Interviewer: The target is the YcaO domain-containing protein from Nitrobacteraceae, and the starting binder is a nanobody.

Target sequence: MHRAKKNVEELEAIGLQRLRMRPGCRGVSCLTLTLDDDGEWSLVPYGLGSSDGDLIRRAALAVSHQMHDEFDLIADT

Starting binder sequence: QVQLVETGGGLVQPGGSLRLSCTASGFNFLLNLMTWYRQAPGKQRELVAVIIVRKGYTNYTDSVRGRFTISRDNTKNMVYLQMNSLKPEDTAVYYCNVYMSDSWGQGTQVTVSS

Modelled complex:
């Protein structure tokens, strides 16, 4: 395996730092990891009613995609 | 496969309360966001509340903030929606879901009428 292994909290912290550096995302305060049926993880911002919600969601998807090339989730959660 | 079962709906008078329950399976409950949506006749489903299951953090749409409380029981894979100070505009079929799933349960009808 050539990707660094990270736990849930580490991925959330790295992702939040990266997301906040993107345009329009500096104010994001919470990013959480989700896991689908296939074991694929994603980092998801949460919030309701924000006019910038689509921008933040698209940026979070881009950050998650980038991080998949760098990190594997440790499966001990 | 995602499976969702909603219960607890009913007919109540304005100002009344109901507690909805959601039993969820087929996904990693702890590493997900659980949601409540509602759909009134002739309208699109709208998001009502969200909970980050692992952390317990919650958020709400403005129209229910301060009246509704989402919670969960991680030992039973259950999510709840406590609805207080109900108004006629809260009348809808309520659905729980896991974030961005296309699988839906039957929902539970909430009717607020005098």
């Amino acid at each position: 395996m050539h990707r660094a292994k990270k736990n849930v909290e580490e991925l959330e912290a790295i992702g939040l730092q990266r997301l906040r550096m993107r345009p329009g995302c500096r104010g994001v305060s919470c990013l959480t990891l989700t896991l689908d049926d296939d074991g694929e993880w994603s980092l998801v911002p949460y919030g309701l009613g924000s006019s910038d919600g689509d921008l933040i969601r698209r940026a979070a998807l881009a950050v998650s995609h980038q991080m998949h090339d760098e990190f594997d989730l440790i499966a001990d959660t | 496969q995602v499976q969702l079962v909603e219960t607890g709906g009913g007919l109540v008078q304005p100002g009344g309360s109901l507690r909805l329950s959601c039993t969820a399976s087929g996904f990693n409950f702890l590493l997900n966001l659980m949601t409540w949506y509602r759909q009134a006749p002739g309208k699109q489903r709208e998001l009502v509340a969200v909970i980050i299951v692992r952390k317990g953090y919650t958020n709400y749409t403005d129209s229910v903030r301060g009246r509704f409380t989402i919670s969960r029981d991680n030992t039973k894979n259950m999510v709840y929606l406590q609805m207080n100070s109900l108004k006629p505009e809260d009348t809808a079929v309520y659905y729980c879901n896991v974030y961005m799933s296309d699988s839906w349960g039957q929902g539970t009808q909430v009717t607020v009428s005098s």

Designer: Everything we say about structure or binding here is a computer estimate drawn from predicted interfaces; none of it has been measured.

Interviewer: The first change is I52V, in the binder's CDR2. How does it fare?

Designer: It comes out ahead in the prediction, so Val52 is carried forward. Numbers here simply count along each chain. Ile52 touches the target's Thr32 and Tyr46, and Val52 keeps both contacts. Nearby, the binder's Arg54 now also reaches the target's Val8, while Lys55 swaps its salt bridge with Glu12 for one with Glu9. A slightly smaller greasy side chain probably still suits this spot.

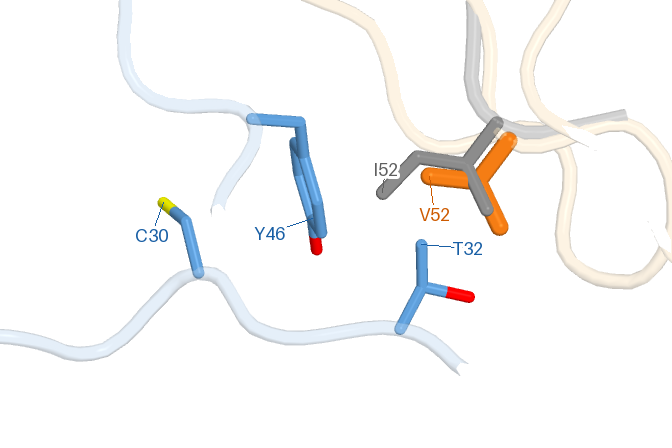
Close-up of I52V, with the old side chain gray, the new one orange, and the target's Cys30, Thr32 and Tyr46 blue. Only one of the repeated predictions is pictured each time, with dashes for its possible hydrogen bonds; only those that persist from model to model count as bonds in the text.

Interviewer: Next, two changes together: T58I in CDR2 and Y99H in CDR3.

Designer: By the model, this pair is far more likely to bind, and both changes are kept. Residue 58 has no lasting contact with the target before or after. Residue 99 lies against the target's Val44 either way. The whole binder shifts, though: Leu33 moves from Tyr46 to Val44, and Lys55 returns to Glu12 and also meets Thr32. Leu47 and Val50 let go of Leu48. The gain may come from this resettling, but nothing here separates the two changes.

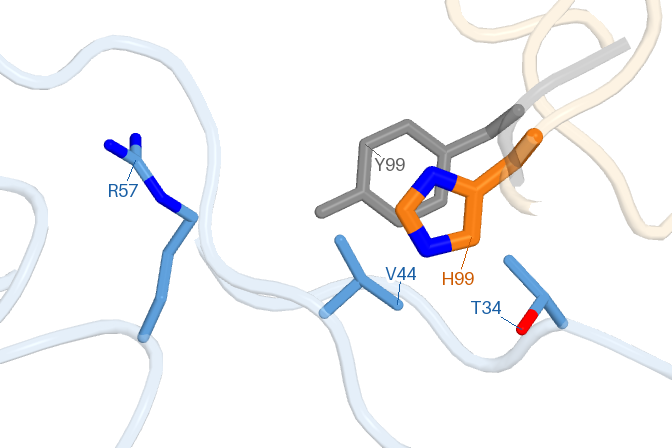
Close-up of Y99H, with the target's Thr34, Val44 and Arg57 drawn.

Interviewer: What about G26R, which puts a long, positive side chain in CDR1?

Designer: It is expected to hurt, so Gly26 stays. Gly26 only grazes the target's Asp37, and Arg26 does no more than that. The opposite charges might have been expected to attract, yet no salt bridge appears. The one new contact is a hydrogen bond from the backbone of the binder's Gln1 to Asp37. These contacts don't explain the loss.

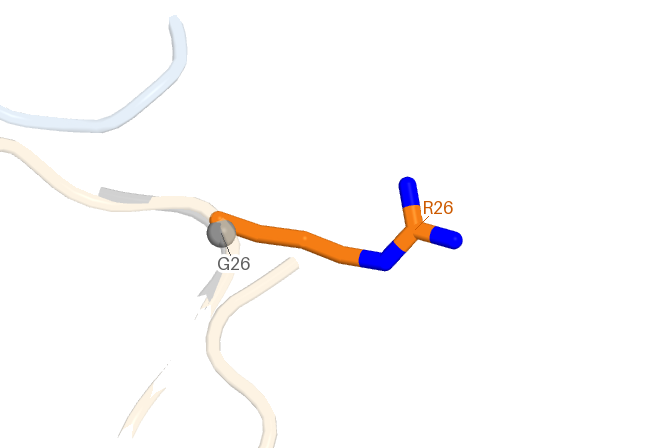
Close-up of G26R, where no target residue is close enough to be drawn.

Interviewer: Then Y57L, in CDR2, swaps an aromatic side chain for a greasy one.

Designer: That design falls far behind in the prediction, and Tyr57 stays. Tyr57 rests against the target's Tyr46 and Gly47; Leu57 keeps only Tyr46. Around it, Lys55 loses Thr32 and Tyr46, and Leu33 trades Val44 for Tyr46. Val50 and Asn59 pick up Leu48, which evidently doesn't make up for it. Leucine is smaller and has no aromatic ring, which may be why it covers less here.

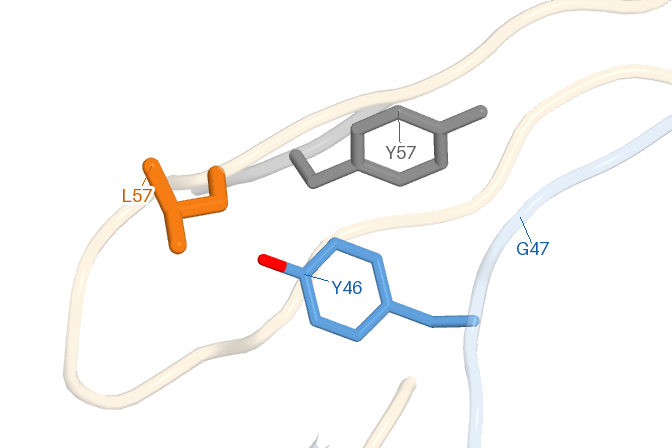
Close-up of Y57L beside the target's Tyr46 and Gly47.

Interviewer: V98P comes next, in CDR3.

Designer: The model sees practically no difference, so the best design so far keeps Val98. Neither Val98 nor Pro98 has a lasting contact with the target, which fits the flat result.

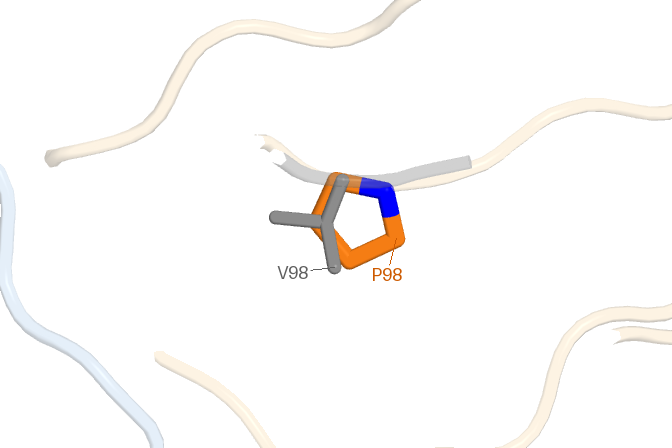
Close-up of V98P, with no target residue near enough to be drawn.

Interviewer: Now V98P returns, joined by K55Y in CDR2. Lysine gives up its charge for an aromatic ring.

Designer: The double change is expected to help, and both parts are carried forward. Lys55 has a salt bridge with the target's Glu12 and touches Thr32 and Tyr46. Tyr55 replaces the salt bridge with a hydrogen bond to Glu12, and lies against Glu12, Thr32 and Tyr46. Arg54 loses its own salt bridge with Glu12. Since V98P alone changes almost nothing, the gain points to K55Y. The aromatic ring probably suits this mixed surface, where the target offers an aromatic neighbor as well as a charge.

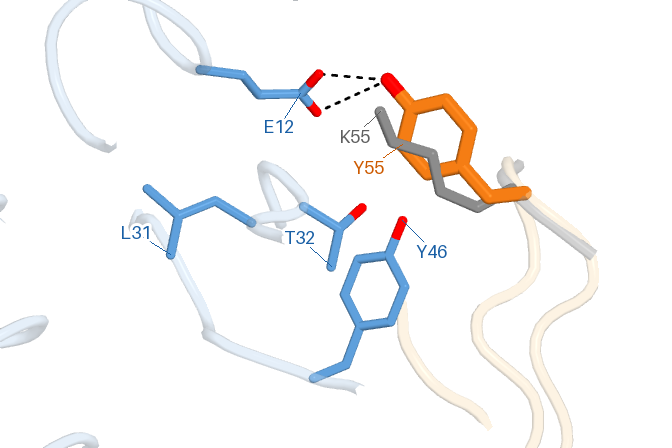
Close-up of K55Y, with the target's Glu12, Leu31, Thr32 and Tyr46 drawn.

Interviewer: Two CDR2 tyrosines change at once in Y55I/Y57R. What happens?

Designer: This design is much less likely to bind, by the model, and both tyrosines stay. Ile55 loses every lasting contact with the target, including the hydrogen bond to Glu12, which its side chain cannot make. Arg57 still touches Tyr46 but loses Gly47. The binder shifts: Val2 leaves Asp37, Leu33 moves from Val44 to Tyr46, and Arg54 gains a salt bridge with Glu12. How much each change costs can't be told.

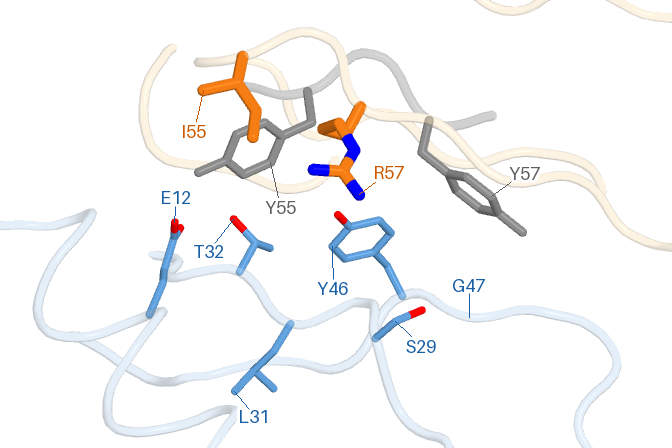
Close-up of Y55I and Y57R, with the target's Glu12, Ser29, Leu31, Thr32, Tyr46 and Gly47 drawn.

Interviewer: L31D/Y55K puts a negative charge in CDR1 and brings lysine back at 55.

Designer: The prediction puts it far behind, and neither change is kept. Leu31 sits against the target's Val8 and Leu35, and its backbone hydrogen-bonds with the backbone of Leu35. With the pair in place, the model can't settle on where the binder sits, so there are no new contacts to compare. Lysine at 55 was only moderately behind tyrosine earlier, so most of the damage probably comes from L31D, which sets a charge among greasy neighbors.

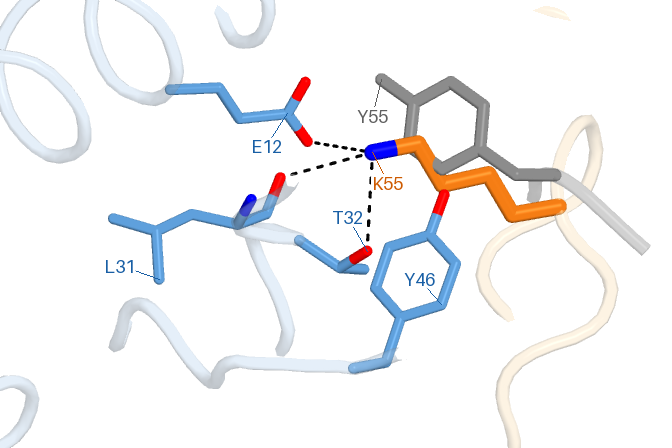
Close-up of Y55K, with the target's Glu12, Leu31, Thr32 and Tyr46 drawn.

Interviewer: L33H/R54V makes one CDR1 position more polar and strips the charge from a CDR2 position.

Designer: A large loss is expected, so Leu33 and Arg54 remain. Leu33 lies against the target's Val44; Arg54 touches Val8 and forms a salt bridge with Glu9. The model offers no trustworthy placement for the new pair. Valine can't form that salt bridge, and histidine is a more polar partner for Val44, but the two effects can't be separated.

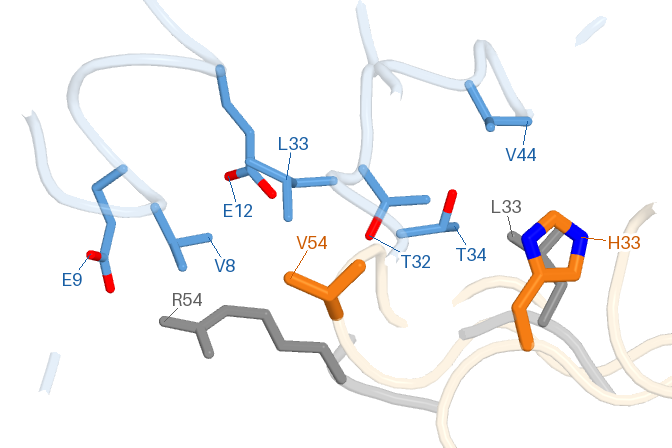
L33H and R54V laid onto the earlier design's pose, with the target's Val8, Glu9, Glu12, Thr32, Leu33, Thr34 and Val44 drawn.

Interviewer: And V52M/Y57G, both in CDR2?

Designer: It drops far behind in the prediction; Val52 and Tyr57 stay. Val52 touches Thr32 and Tyr46, and Tyr57 touches Tyr46 and Gly47. The modelled binding position becomes unreliable once both change. Glycine has no side chain with which to replace tyrosine's contacts, a likely part of the problem, though methionine's share is unknown.

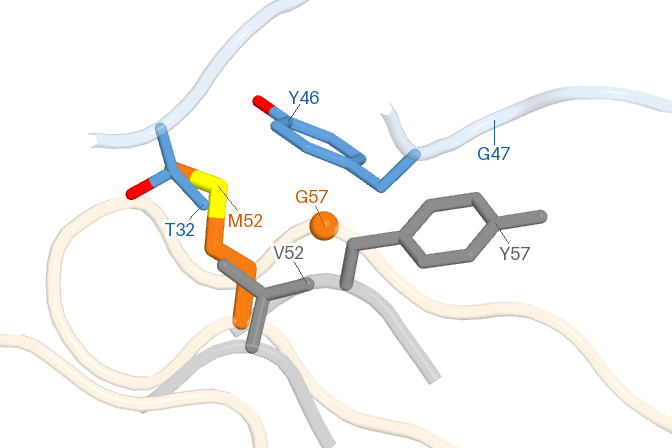
Close-up of V52M and Y57G near the target's Thr32, Tyr46 and Gly47.

Interviewer: L31V/R54F shortens one greasy side chain and replaces a charged one with an aromatic.

Designer: By the model, binding becomes much less likely, and the best design so far is unchanged. Leu31's contacts with Val8 and Leu35 and Arg54's salt bridge with Glu9 are what is at stake, and the new pair gets no dependable placement. Phenylalanine carries no charge to offer Glu9, which may matter, but L31V could be just as responsible.

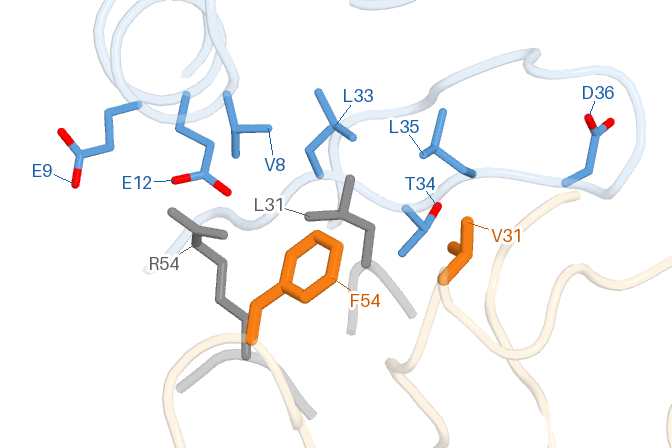
Close-up of L31V and R54F, with the target's Val8, Glu9, Glu12, Leu33, Thr34, Leu35 and Asp36 drawn.

Interviewer: L31I/L33N is another CDR1 pair.

Designer: It is expected to hurt badly, so both leucines stay. The binder moves, and neither Ile31 nor Asn33 keeps a lasting contact with the target. Val2 loses Asp37, Asn28 loses Leu35, and Arg54 loses its salt bridge with Glu9; Met100 touching Asp36 is the only gain. Polar asparagine is a poor match for Val44, though the pair leaves the blame shared.

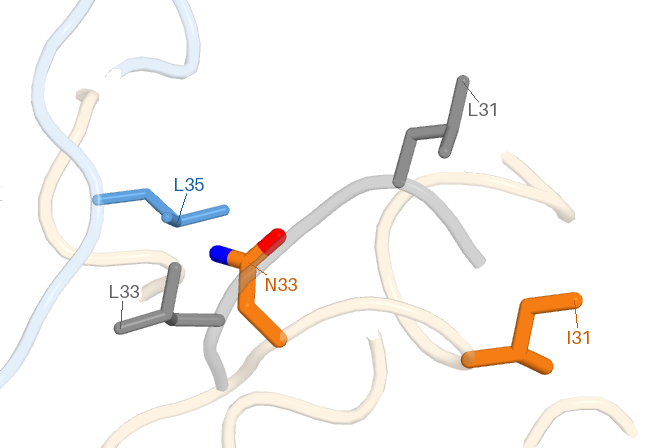
L33N and L31I, with the old binder laid onto the new pose and the target's Leu35 drawn.

Interviewer: L31G then tests position 31 by itself.

Designer: This one also lands far behind, and Leu31 stays. Here the loss belongs to position 31 alone. Glycine has no side chain to set against Val8 and Leu35, and the model no longer places the binder with any certainty. That suggests the leucine side chain matters, not just the backbone hydrogen bond.

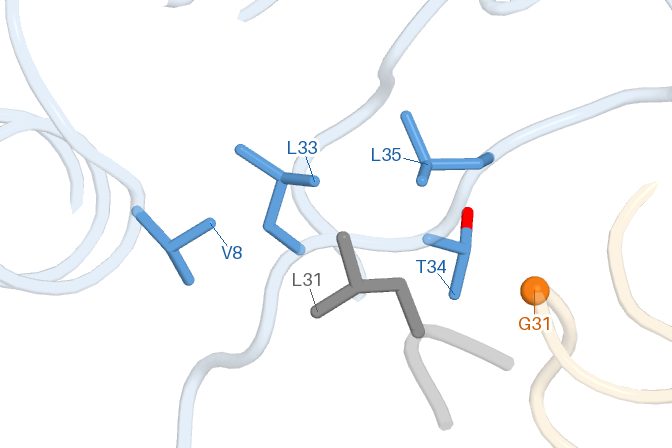
Close-up of L31G, with the target's Val8, Leu33, Thr34 and Leu35 drawn.

Interviewer: G26D/V52P changes CDR1 and CDR2 together.

Designer: The pair is far less likely to bind, by the model, and neither change is carried forward. Gly26 just grazes Asp37, while Val52 touches Thr32 and Tyr46. The predicted placement can't be relied on. Asp26 would bring a negative charge near the target's own Asp37, and proline is more rigid than valine; either could contribute.

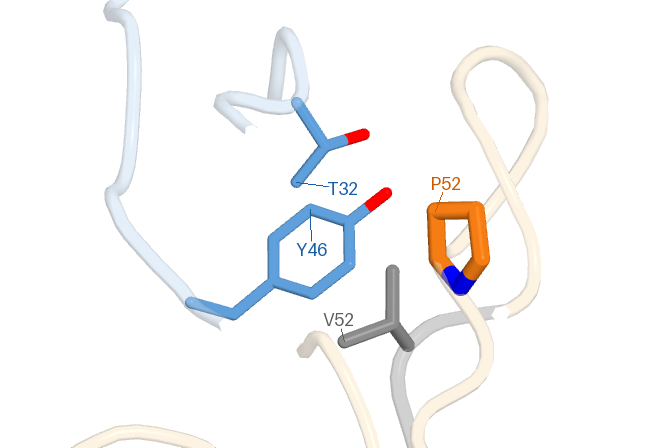
Close-up of V52P, with the target's Thr32 and Tyr46 drawn.

Interviewer: L31H/Y55H puts histidine at two contact positions.

Designer: It comes out behind, though not drastically, and the best design so far holds. His31 keeps Leu31's contacts with Val8 and Leu35, backbone hydrogen bond included. His55 keeps the hydrogen bond to Glu12 and still touches Thr32 and Tyr46. Arg54 gains a salt bridge with Glu12, and Val2 loses Asp37. With so much preserved, the contacts explain little of the drop.

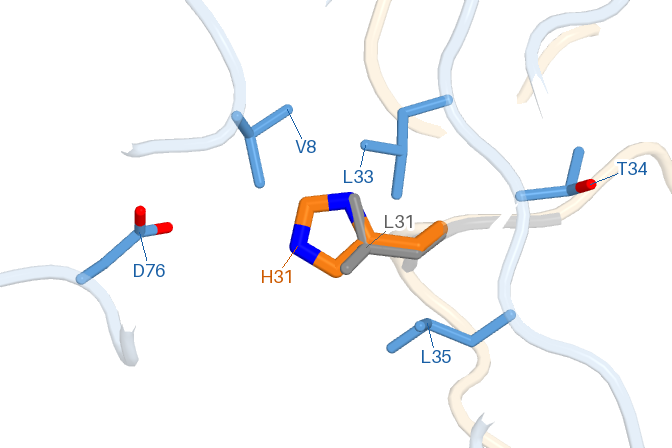
Close-up of L31H, with the target's Val8, Leu33, Thr34, Leu35 and Asp76 drawn.

Interviewer: What does N32M/L33H do in CDR1?

Designer: It is expected to hurt a great deal, so Asn32 and Leu33 stay. Asn32's side chain hydrogen-bonds to the backbone of the target's Leu35, and Leu33 rests on Val44. No confident placement emerges for the new pair. Methionine is a poor substitute for asparagine in hydrogen bonding, a plausible cause, but L33H may share it.

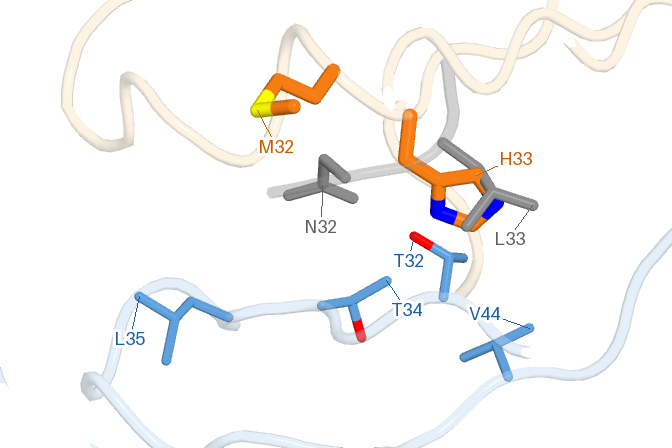
L33H and N32M laid onto the earlier design's pose, with the target's Thr32, Thr34, Leu35 and Val44 drawn.

Interviewer: And Y55W, one aromatic for another?

Designer: The prediction places it behind, by a plain margin, and Tyr55 stays. Trp55 hydrogen-bonds to Thr32 and touches Tyr46, but loses Glu12. Arg54 picks up a salt bridge with Glu12 instead. Tryptophan's larger size may fit less well here; being aromatic isn't enough.

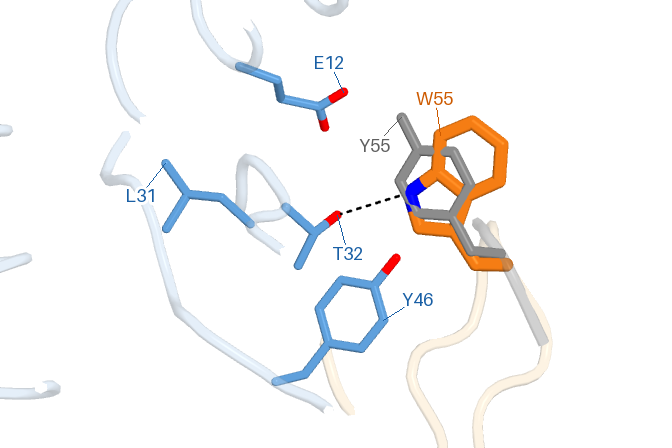
Close-up of Y55W, with the target's Glu12, Leu31, Thr32 and Tyr46 drawn.

Interviewer: So which design is best overall?

Designer: The one that gained K55Y/V98P, on top of I52V and T58I/Y99H. The model rates it far more likely to bind than the starting nanobody.

Final binder sequence: QVQLVETGGGLVQPGGSLRLSCTASGFNFLLNLMTWYRQAPGKQRELVAVIVVRYGYINYTDSVRGRFTISRDNTKNMVYLQMNSLKPEDTAVYYCNPHMSDSWGQGTQVTVSS

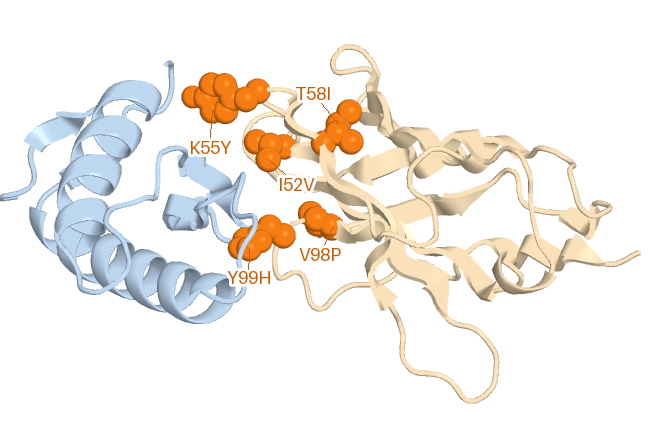
The whole final complex, with the target pale blue, the binder pale orange, and the side chains that differ from the start shown as orange spheres.

Interviewer: What, then, does this target want from a binder?

Designer: The predictions favor a greasy CDR1 with one polar anchor. Leucine at 31 meets Val8 and Leu35, and glycine there is costly by itself. Leucine at 33 suits Val44; histidine and asparagine fared badly, though only alongside other changes. Asparagine at 32 offers a hydrogen bond to Leu35's backbone, with the same caution.

In CDR2, tyrosine at 55 serves Glu12, Thr32 and Tyr46 better than lysine or tryptophan, and probably better than histidine or isoleucine, which were tried only in pairs. Tyrosine at 57 covers Tyr46 and Gly47, and leucine is a poor replacement. A small, greasy valine suits 52. A positive arginine at 54 answers Glu9, though its replacements were never tried alone.

In CDR3, histidine at 99 can sit against Val44, but its benefit can't be separated from T58I. Proline at 98 looks neutral. What to avoid is a charge at 31, the loss of the aromatic ring at 57, and arginine at 26, even with Asp37 nearby.